Researcher: How does a nanobody grip a surface that mixes greasy side chains with polar amides and exposed backbone? The target is a bacterial dinitrogenase iron-molybdenum cofactor biosynthesis domain-containing protein.

Its sequence is MRLAIARTGNEAAQHFGHCDNFVIFDIEDNKVINQSVLQNPGHAPGVLPPFLHQQGVHVVIAGGMGQRARDLFAENNIQTITGLTGTMDQIVSAYLSNTLQATNETCAHEGHEHEHDCQHDHN

The starting nanobody is QVQLQESGGGLVQPGGSLRLSCAASGSISSGDLVGWYRQAPGKQREPVAISTGTGYRYYAEPVKGRFTISRDNAQNKVYLQMNSLKPEDTAVYYCWLFAYLRNQGSWGQGTQVTVSS

Structure prediction before any mutation:
């Protein structure tokens, strides 16, 4: 699968549309198998979701993202994750840990509680 | 790096039409973004029209319905058909290409479009 993280400096961009670039991670079997940097093509509203879809991106991570951008990503079958902060290494580790935890918890799953933060986000 | 050469600019009366052409020195792949930007005196360069290889097209609000971007990947050309031109369309128009596989944007030298009676 392919993950894109919007980056400014060495950290997740506070706003998706204002990032310097995207760090692209190819992930197989819960491991990063390739990493590259894609320059932000520019400030053209609405172009990035269909462009990233064409490049095979499955998930986009940013610190924040407006509702219009979320809708455009959803129309292009791209999952969006917001509210993650920190360096690229920290964010990728958090992403892989959530995937590992979900996979491990599938066998002991009935204790699933207090995940009340999963639907009230908006930017 | 891909070199871009614009042509088709000039002086035109309000309500007139122009077609800008952009010749690329290398291949335009289906994965590339192509587009046109413009810069009026004293203003920042702004996007006018952008096309993905899959047919998605962006147009700036002031030009919607009047301008049409097209691309001919086989001929390595990008076009901008400009109809119903207005004095506020006066600017230097730049061809732009973002080559995904090379992770690289390229600009033409610009062509002047002047809409005036």
């Amino acid at each position: 699968m392919r993950l894109a993280i919007a980056r400014t400096g060495n950290e997740a961009a506070q706003h998706f549309g204002h990032c310097d670039n995207f760090v692209i991670f190819d992930i197989e079997d819960n491991k990063v198998i390739n990493q590259s940097v894609l320059q932000n093509p520019g400030h053209a509203p609405g172009v990035l979701p269909p462009f990233l879809h064409q490049q095979g991106v499955h998930v986009v991570i940013a610190g924040g993202m407006g509702q219009r951008a979320r809708d455009l990503f959803a129309e292009n079958n791209i999952q969006t994750i917001t509210g993650l902060t920190g360096t690229m290494d920290q964010i990728v580790s958090a992403y892989l840990s959530n995937t590992l935890q979900a996979t491990n918890e599938t066998c002991a799953h009935e204790g699933h509680e207090h995940e009340h933060d999963c639907q009230h986000d908006h930017n | 790096q891909v070199q871009l050469q614009e042509s088709g600019g000039g002086l035109v009366q309000p309500g007139g039409s122009l077609r800008l052409s952009c010749a690329a020195s290398g291949s335009i792949s289906s994965g590339d973004l192509v587009g046109w930007y413009r810069q009026a005196p004293g203003k920042q360069r702004e996007p006018v029209a952008i096309s993905t290889g899959t047919g998605y097209r962006y147009y700036a609000e002031p030009v919607k319905g009047r301008f049409t971007i097209s691309r001919d990947n086989a001929q390595n050309k990008v076009y901008l058909q400009m109809n119903s031109l207005k004095p506020e369309d006066t600017a230097v128009y730049y061809c732009w290409l973002f080559a995904y596989l090379r992770n690289q944007g390229s600009w033409g030298q610009g062509t002047q479009v002047t809409v005036s009676s």

Modeller: It has to cover the nonpolar parts without stranding polar groups. The target offers a strand (Val37 to Gln39), a loop (Pro41 to Gly46) and a helical stretch including Val47, Pro50, Phe51, Gln54 and Gln55. All structures and binding outcomes here are computed, not measured. Numbering is sequential along each chain, not by an antibody scheme.

Researcher: Does the nanobody mutant Gly31Tyr show enhanced predicted affinity over the start?

Modeller: No, greatly diminished, with no reliable pose. In CDR1, the Gly31 backbone hydrogen-bonds to target Gln55, and a bulky ring may disturb that approach.

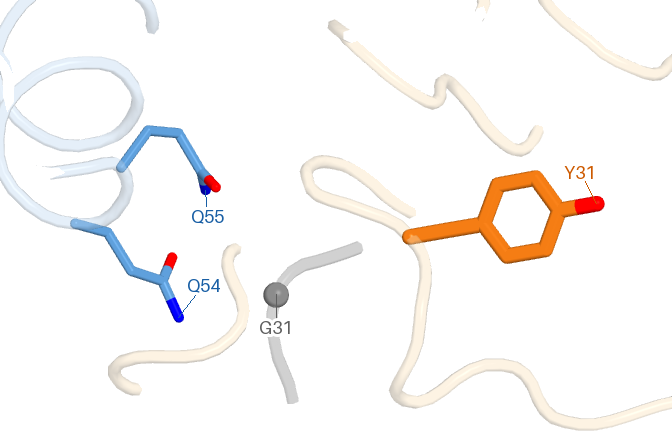
Gly31Tyr on the earlier pose near Gln54 and Gln55, with the old side chain gray, the new orange and target residues blue. Throughout, dashed lines are the polar contacts of just the one model drawn; some don't hold up in repeat predictions, and the text doesn't count them.

Researcher: Is Thr52Ser, in CDR2, expected to bind worse?

Modeller: No, better, and it becomes the working design. Thr52 grazes target Gln54, whereas serine grazes Pro50. The binder's Tyr56 shifts its hydrogen bond from the backbone of target Gly46 to Pro45, so losing a methyl may let CDR2 settle differently.

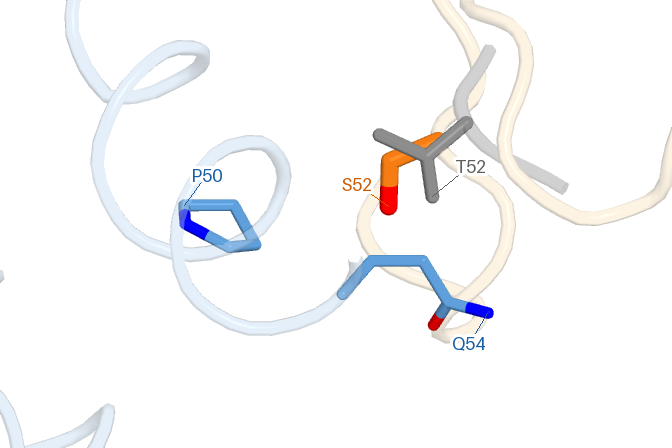
Thr52Ser beside target Pro50 and Gln54.

Researcher: Explain what Gly53Leu does to predicted binding.

Modeller: It severely impairs it. Gly53 only brushes target Gln54, and the mutant has no dependable placement. Leucine may be hard to accommodate among CDR2's present neighbours.

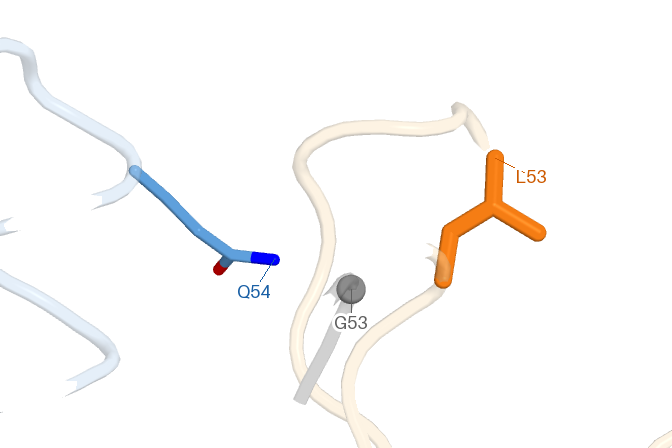
Gly53Leu beside target Gln54.

Researcher: What is the expected outcome of Leu33Pro/Phe98Tyr/Tyr100Phe/Asn103Gly?

Modeller: Likely much impaired, without a convincing pose. The original Leu33, Phe98 and Tyr100 surround target Phe51, while Asn103 hydrogen-bonds to the backbone of target Val37 and Gln39. Both packing and polar pairing are at stake, so no single substitution can be blamed.

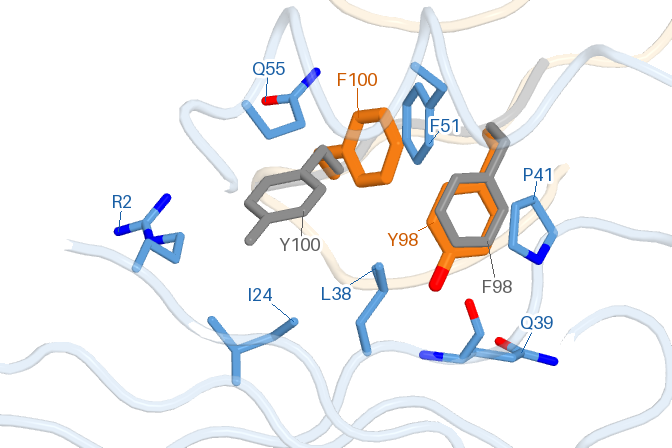
Phe98Tyr and Tyr100Phe on the earlier pose, near target Leu38, Gln39, Pro41, Phe51 and Gln55.

Researcher: Does Tyr100Val enhance predicted affinity over the working design?

Modeller: No, it falls sharply, and the docking is uncertain. This CDR3 tyrosine lies against target Leu38, Phe51 and Gln55. Valine has less reach, which this version of the binder apparently cannot make up for.

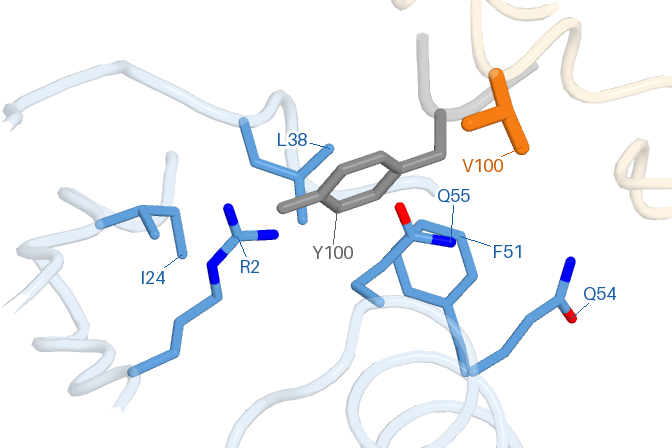
Tyr100Val near target Leu38, Phe51 and Gln55.

Researcher: Is Gly105Arg predicted to bind worse?

Modeller: Yes, far worse, with no trustworthy pose. Gly105 in CDR3 just skims target Gln39. A long, charged side chain might crowd the strand or restrict the binder's loop.

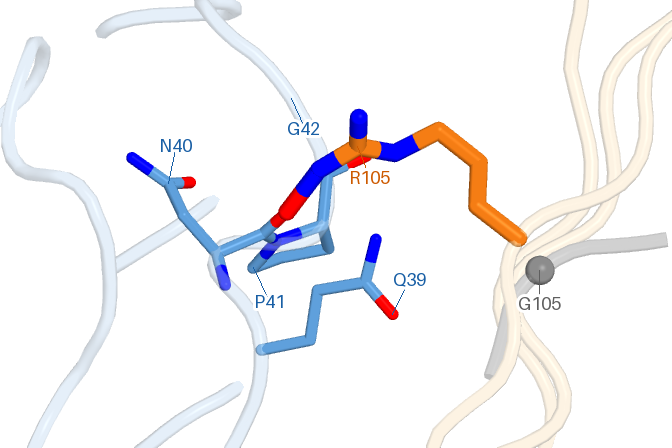
Gly105Arg near target Gln39 to Gly42.

Researcher: What does Thr54Asn/Tyr100Val/Asn103Gln/Gly105Gln do to modelled binding?

Modeller: It impairs it badly, leaving no settled pose. Binder Thr54 rests on target Gln54, and lengthening Asn103 could misalign its bonds to the strand. But Tyr100Val is similarly damaging alone, so the others are hard to judge.

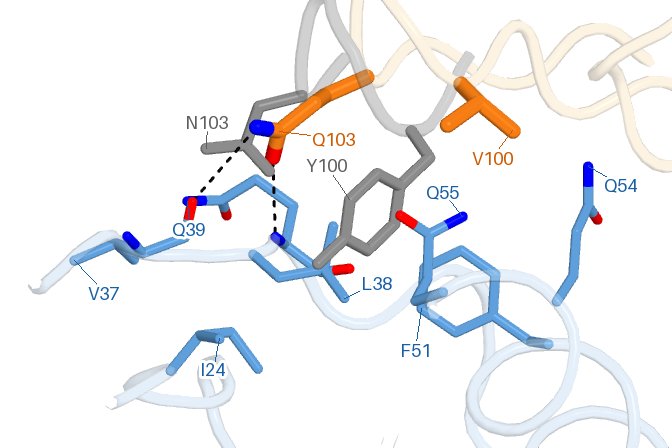
Asn103Gln and Tyr100Val near target Val37 to Gln39, Phe51 and Gln55.

Researcher: Give the expected outcome of Leu33Ile/Tyr56Leu/Tyr100Leu/Gly105Asn.

Modeller: Likely far weaker, with no credible complex. Leu33 fits against target Pro41, Val47 and Phe51, and Tyr56 covers Gly46, Val47 and Pro50. The mutant stays greasy but gives up flat rings and a hydrogen-bonding hydroxyl, so shape may matter as much as hydrophobicity.

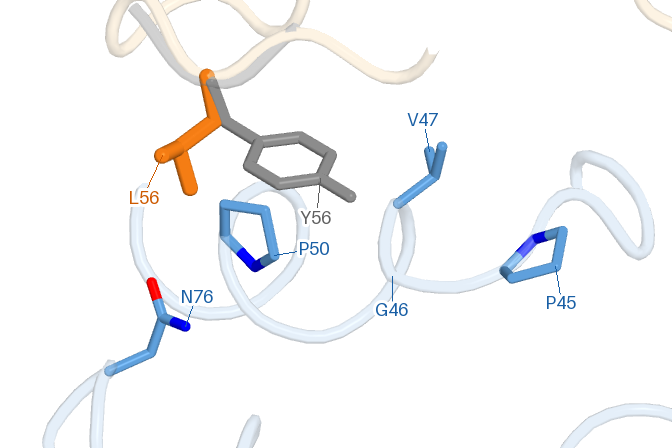
Tyr56Leu on the earlier pose, near target Pro45 to Val47 and Pro50.

Researcher: Does Tyr100His show enhanced predicted affinity?

Modeller: No, much diminished, and its placement is unreliable. Histidine keeps a ring, but a smaller, more polar one, probably a poorer cover for target Leu38 and Phe51.

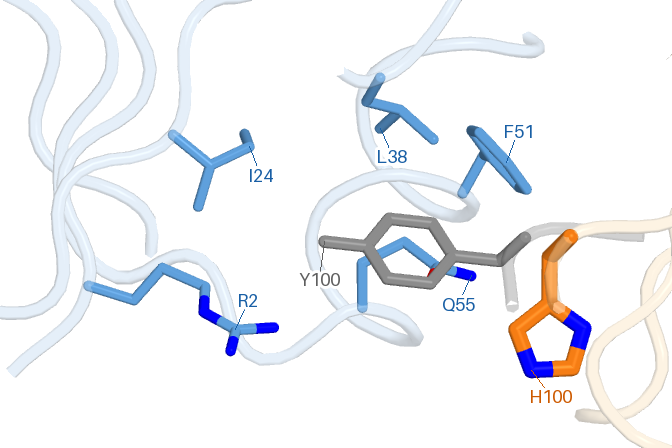
Tyr100His near target Leu38, Phe51 and Gln55.

Researcher: Is Ser30Gln, in CDR1, expected to bind worse?

Modeller: Yes, far worse. Ser30 by now only grazes target Gln54, while Gln30 makes a backbone hydrogen bond to it, as does binder Gly53. Tyr56 also switches its bond from target Pro45 back to Gly46. These contacts don't explain so large a drop.

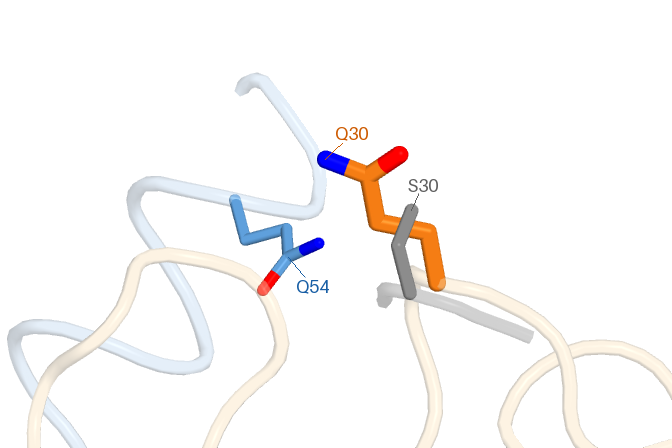
Ser30Gln beside target Gln54.

Researcher: Explain how Ser30Thr/Thr54Val/Phe98Pro/Asn103Arg affects predicted binding.

Modeller: It greatly impairs it, and no clear pose emerges. Phe98 spans target Leu38, Gln39, Pro41 and Phe51, which proline could hardly do, and arginine is a poor mimic of Asn103's short amide. Either could contribute, but neither is isolated.

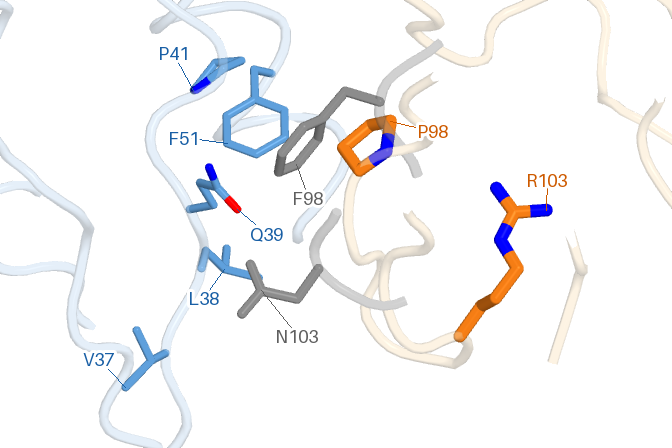
Phe98Pro and Asn103Arg near target Val37 to Gln39, Pro41 and Phe51.

Researcher: What is expected of Trp96Met relative to the working design?

Modeller: Likely heavily impaired, with the pose in doubt. Trp96, at the base of CDR3, lies against target Pro41. Aromatic faces suit proline rings, and flexible methionine probably cannot supply that platform.

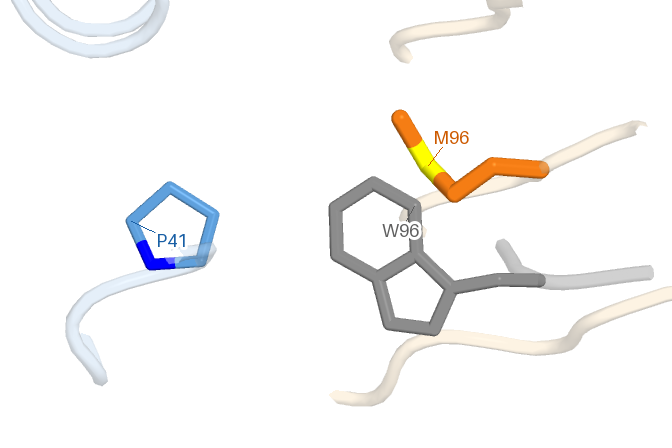
Trp96Met beside target Pro41.

Researcher: Does Tyr56Asp raise predicted affinity?

Modeller: No, it drops steeply, with no dependable docking. Aspartate removes the ring covering target Val47 and Pro50 and brings charge to a nonpolar patch, presumably at a cost in desolvation.

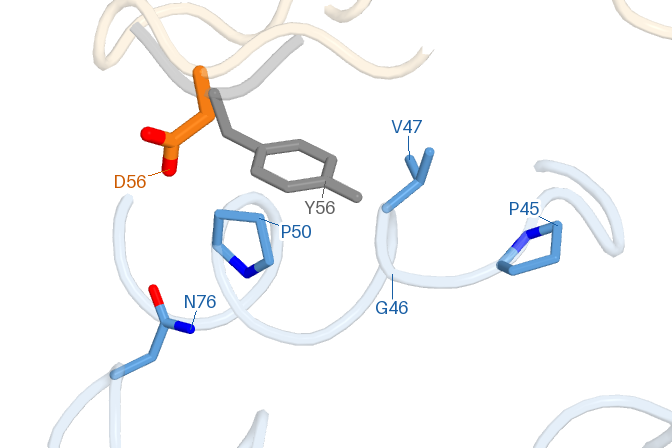
Tyr56Asp on the earlier pose, near target Pro45 to Val47 and Pro50.

Researcher: Is Phe98Tyr alone predicted to bind worse?

Modeller: Yes, much worse, without a reliable pose. Only a hydroxyl is added, which suggests that the space among target Leu38, Pro41 and Phe51 offers it neither room nor a partner.

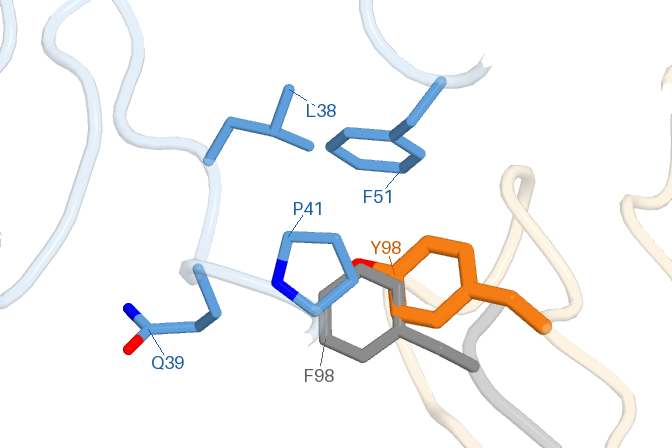
Phe98Tyr among target Leu38, Gln39, Pro41 and Phe51.

Researcher: What does Gly31Trp/Thr54Tyr/Tyr58Val/Gly105Arg do to computed binding?

Modeller: It strongly impairs it, leaving the complex unresolved. It adds bulk near the target's helical glutamines and removes the CDR2 ring lying over target Ala44, Pro45 and Val47. Gly105Arg alone could account for the loss, however.

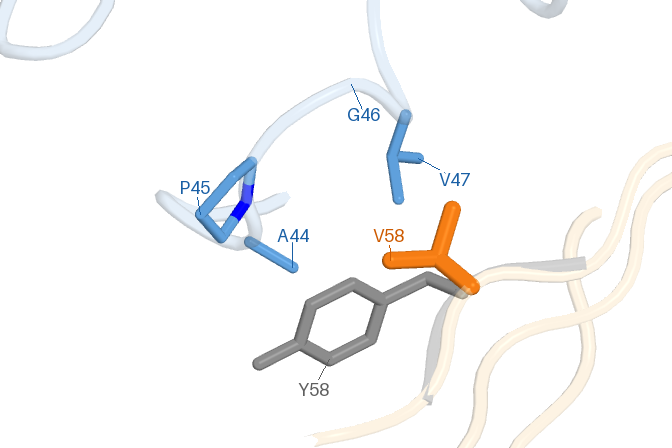
Tyr58Val on the earlier pose, near target Ala44 to Val47.

Researcher: Report the expected outcome of Leu33Ile/Ser52Arg/Tyr56Phe/Phe98Leu.

Modeller: Likely far weaker, with no convincing placement. Arginine may crowd target Pro50, Phe56 cannot keep tyrosine's hydrogen bond, and the other substitutions reshape the packing around target Phe51. Their effects can't be separated.

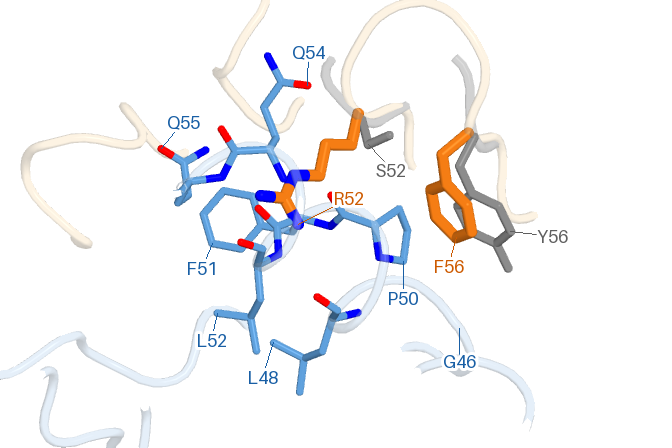
Tyr56Phe and Ser52Arg on the earlier pose, near target Gly46, Pro50, Phe51 and Gln54.

Researcher: Does Ser52Val/Thr54Ser/Arg57Leu/Tyr100Val show enhanced predicted affinity?

Modeller: Yes, enhanced, and it becomes the working design. Val52 packs against target Pro50 and Phe51, where serine only grazed Pro50. Val100 keeps target Phe51 and Gln55 but loses Leu38. Binder Ser54 eases away from target Gln54, and position 57 has no lasting contact before or after. Tyr56 loses its hydrogen bond, and Tyr58 its contact with target Ala44.

Since Tyr100Val alone is damaging, its companions evidently compensate, perhaps through Val52's nonpolar packing, though no mutant isolates that.

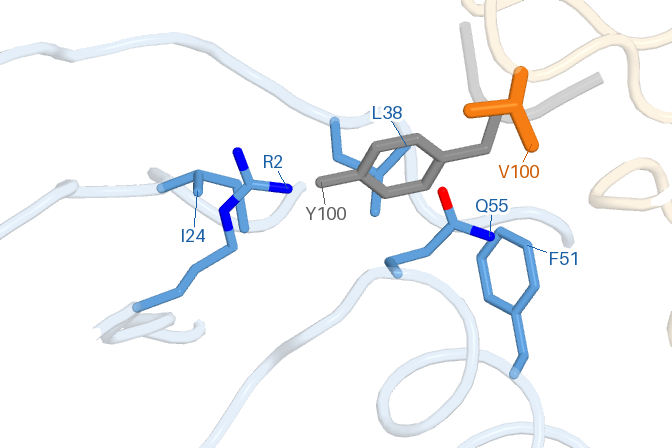
Tyr100Val near target Leu38, Phe51 and Gln55.

Researcher: Is Gly31Ile/Gly53Leu/Ala99Glu/Gln104Ser expected to bind worse?

Modeller: No, better, so it is carried forward. Where Gly53 only brushed target Gln54, Leu53 packs against it and adds a backbone hydrogen bond. Ile31 gives up glycine's faint contacts, but neighbouring Asp32 now hydrogen-bonds to target Gln54 and Gln55. Tyr58 regains target Ala44, while Val52 loses Phe51. Positions 99 and 104 in CDR3 make no persistent contact either way.

Gly53Leu was harmful alone in the earlier design, so its effect seems to depend on its surroundings, and the gain belongs to the whole set.

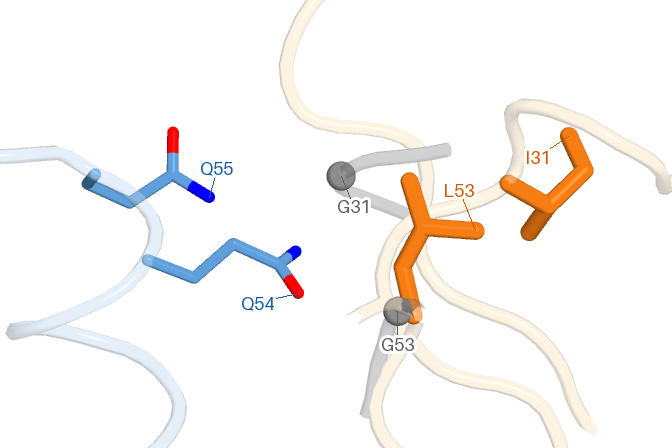
Gly53Leu and Gly31Ile near target Gln54 and Gln55.

Researcher: Which design is best overall?

Modeller: That last mutant, Gly31Ile/Thr52Val/Gly53Leu/Thr54Ser/Arg57Leu/Ala99Glu/Tyr100Val/Gln104Ser relative to the start. It is predicted to bind far better than the starting nanobody, with a confidently modelled interface.

Its sequence is QVQLQESGGGLVQPGGSLRLSCAASGSISSIDLVGWYRQAPGKQREPVAISVLSGYLYYAEPVKGRFTISRDNAQNKVYLQMNSLKPEDTAVYYCWLFEVLRNSGSWGQGTQVTVSS

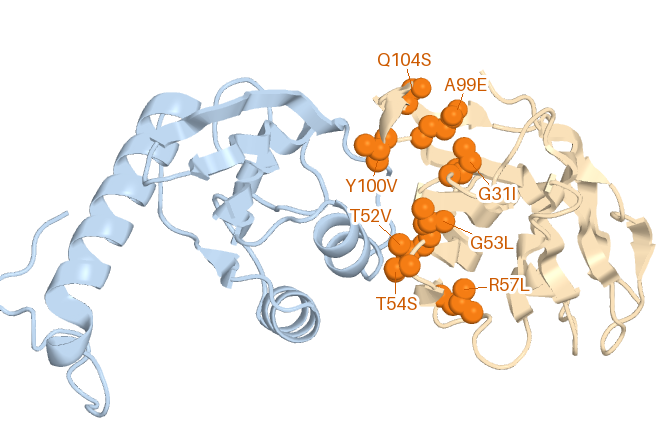
The final complex, with the target pale blue, the binder pale orange and side chains differing from the start as orange spheres.

Researcher: So what does this target want from a binder?

Modeller: The predictions favor a closely fitted nonpolar core. The binder's Leu33 and Phe98 meet target Pro41 and Phe51, Trp96 lies on Pro41, and Val100 touches Leu38, Phe51 and Gln55 in the final model. From CDR2, Ile50, Val52, Tyr56 and Tyr58 cover target Ala44, Pro45, Val47 and Pro50, with framework Pro47 also touching Ala44.

At the edges they favor polar partners: Asn103 for the target strand's backbone, Asp32 for the helical glutamines, and the backbone of Leu53 and Ser54 for target Gln54.

They disfavor a hydroxyl on binder Phe98, methionine at 96, aspartate at 56, histidine at 100, arginine at 105, glutamine at 30 and tyrosine at 31. Leucine at 53 and valine at 100 are favored only alongside other substitutions, so they are best kept with the neighbours that accompany them.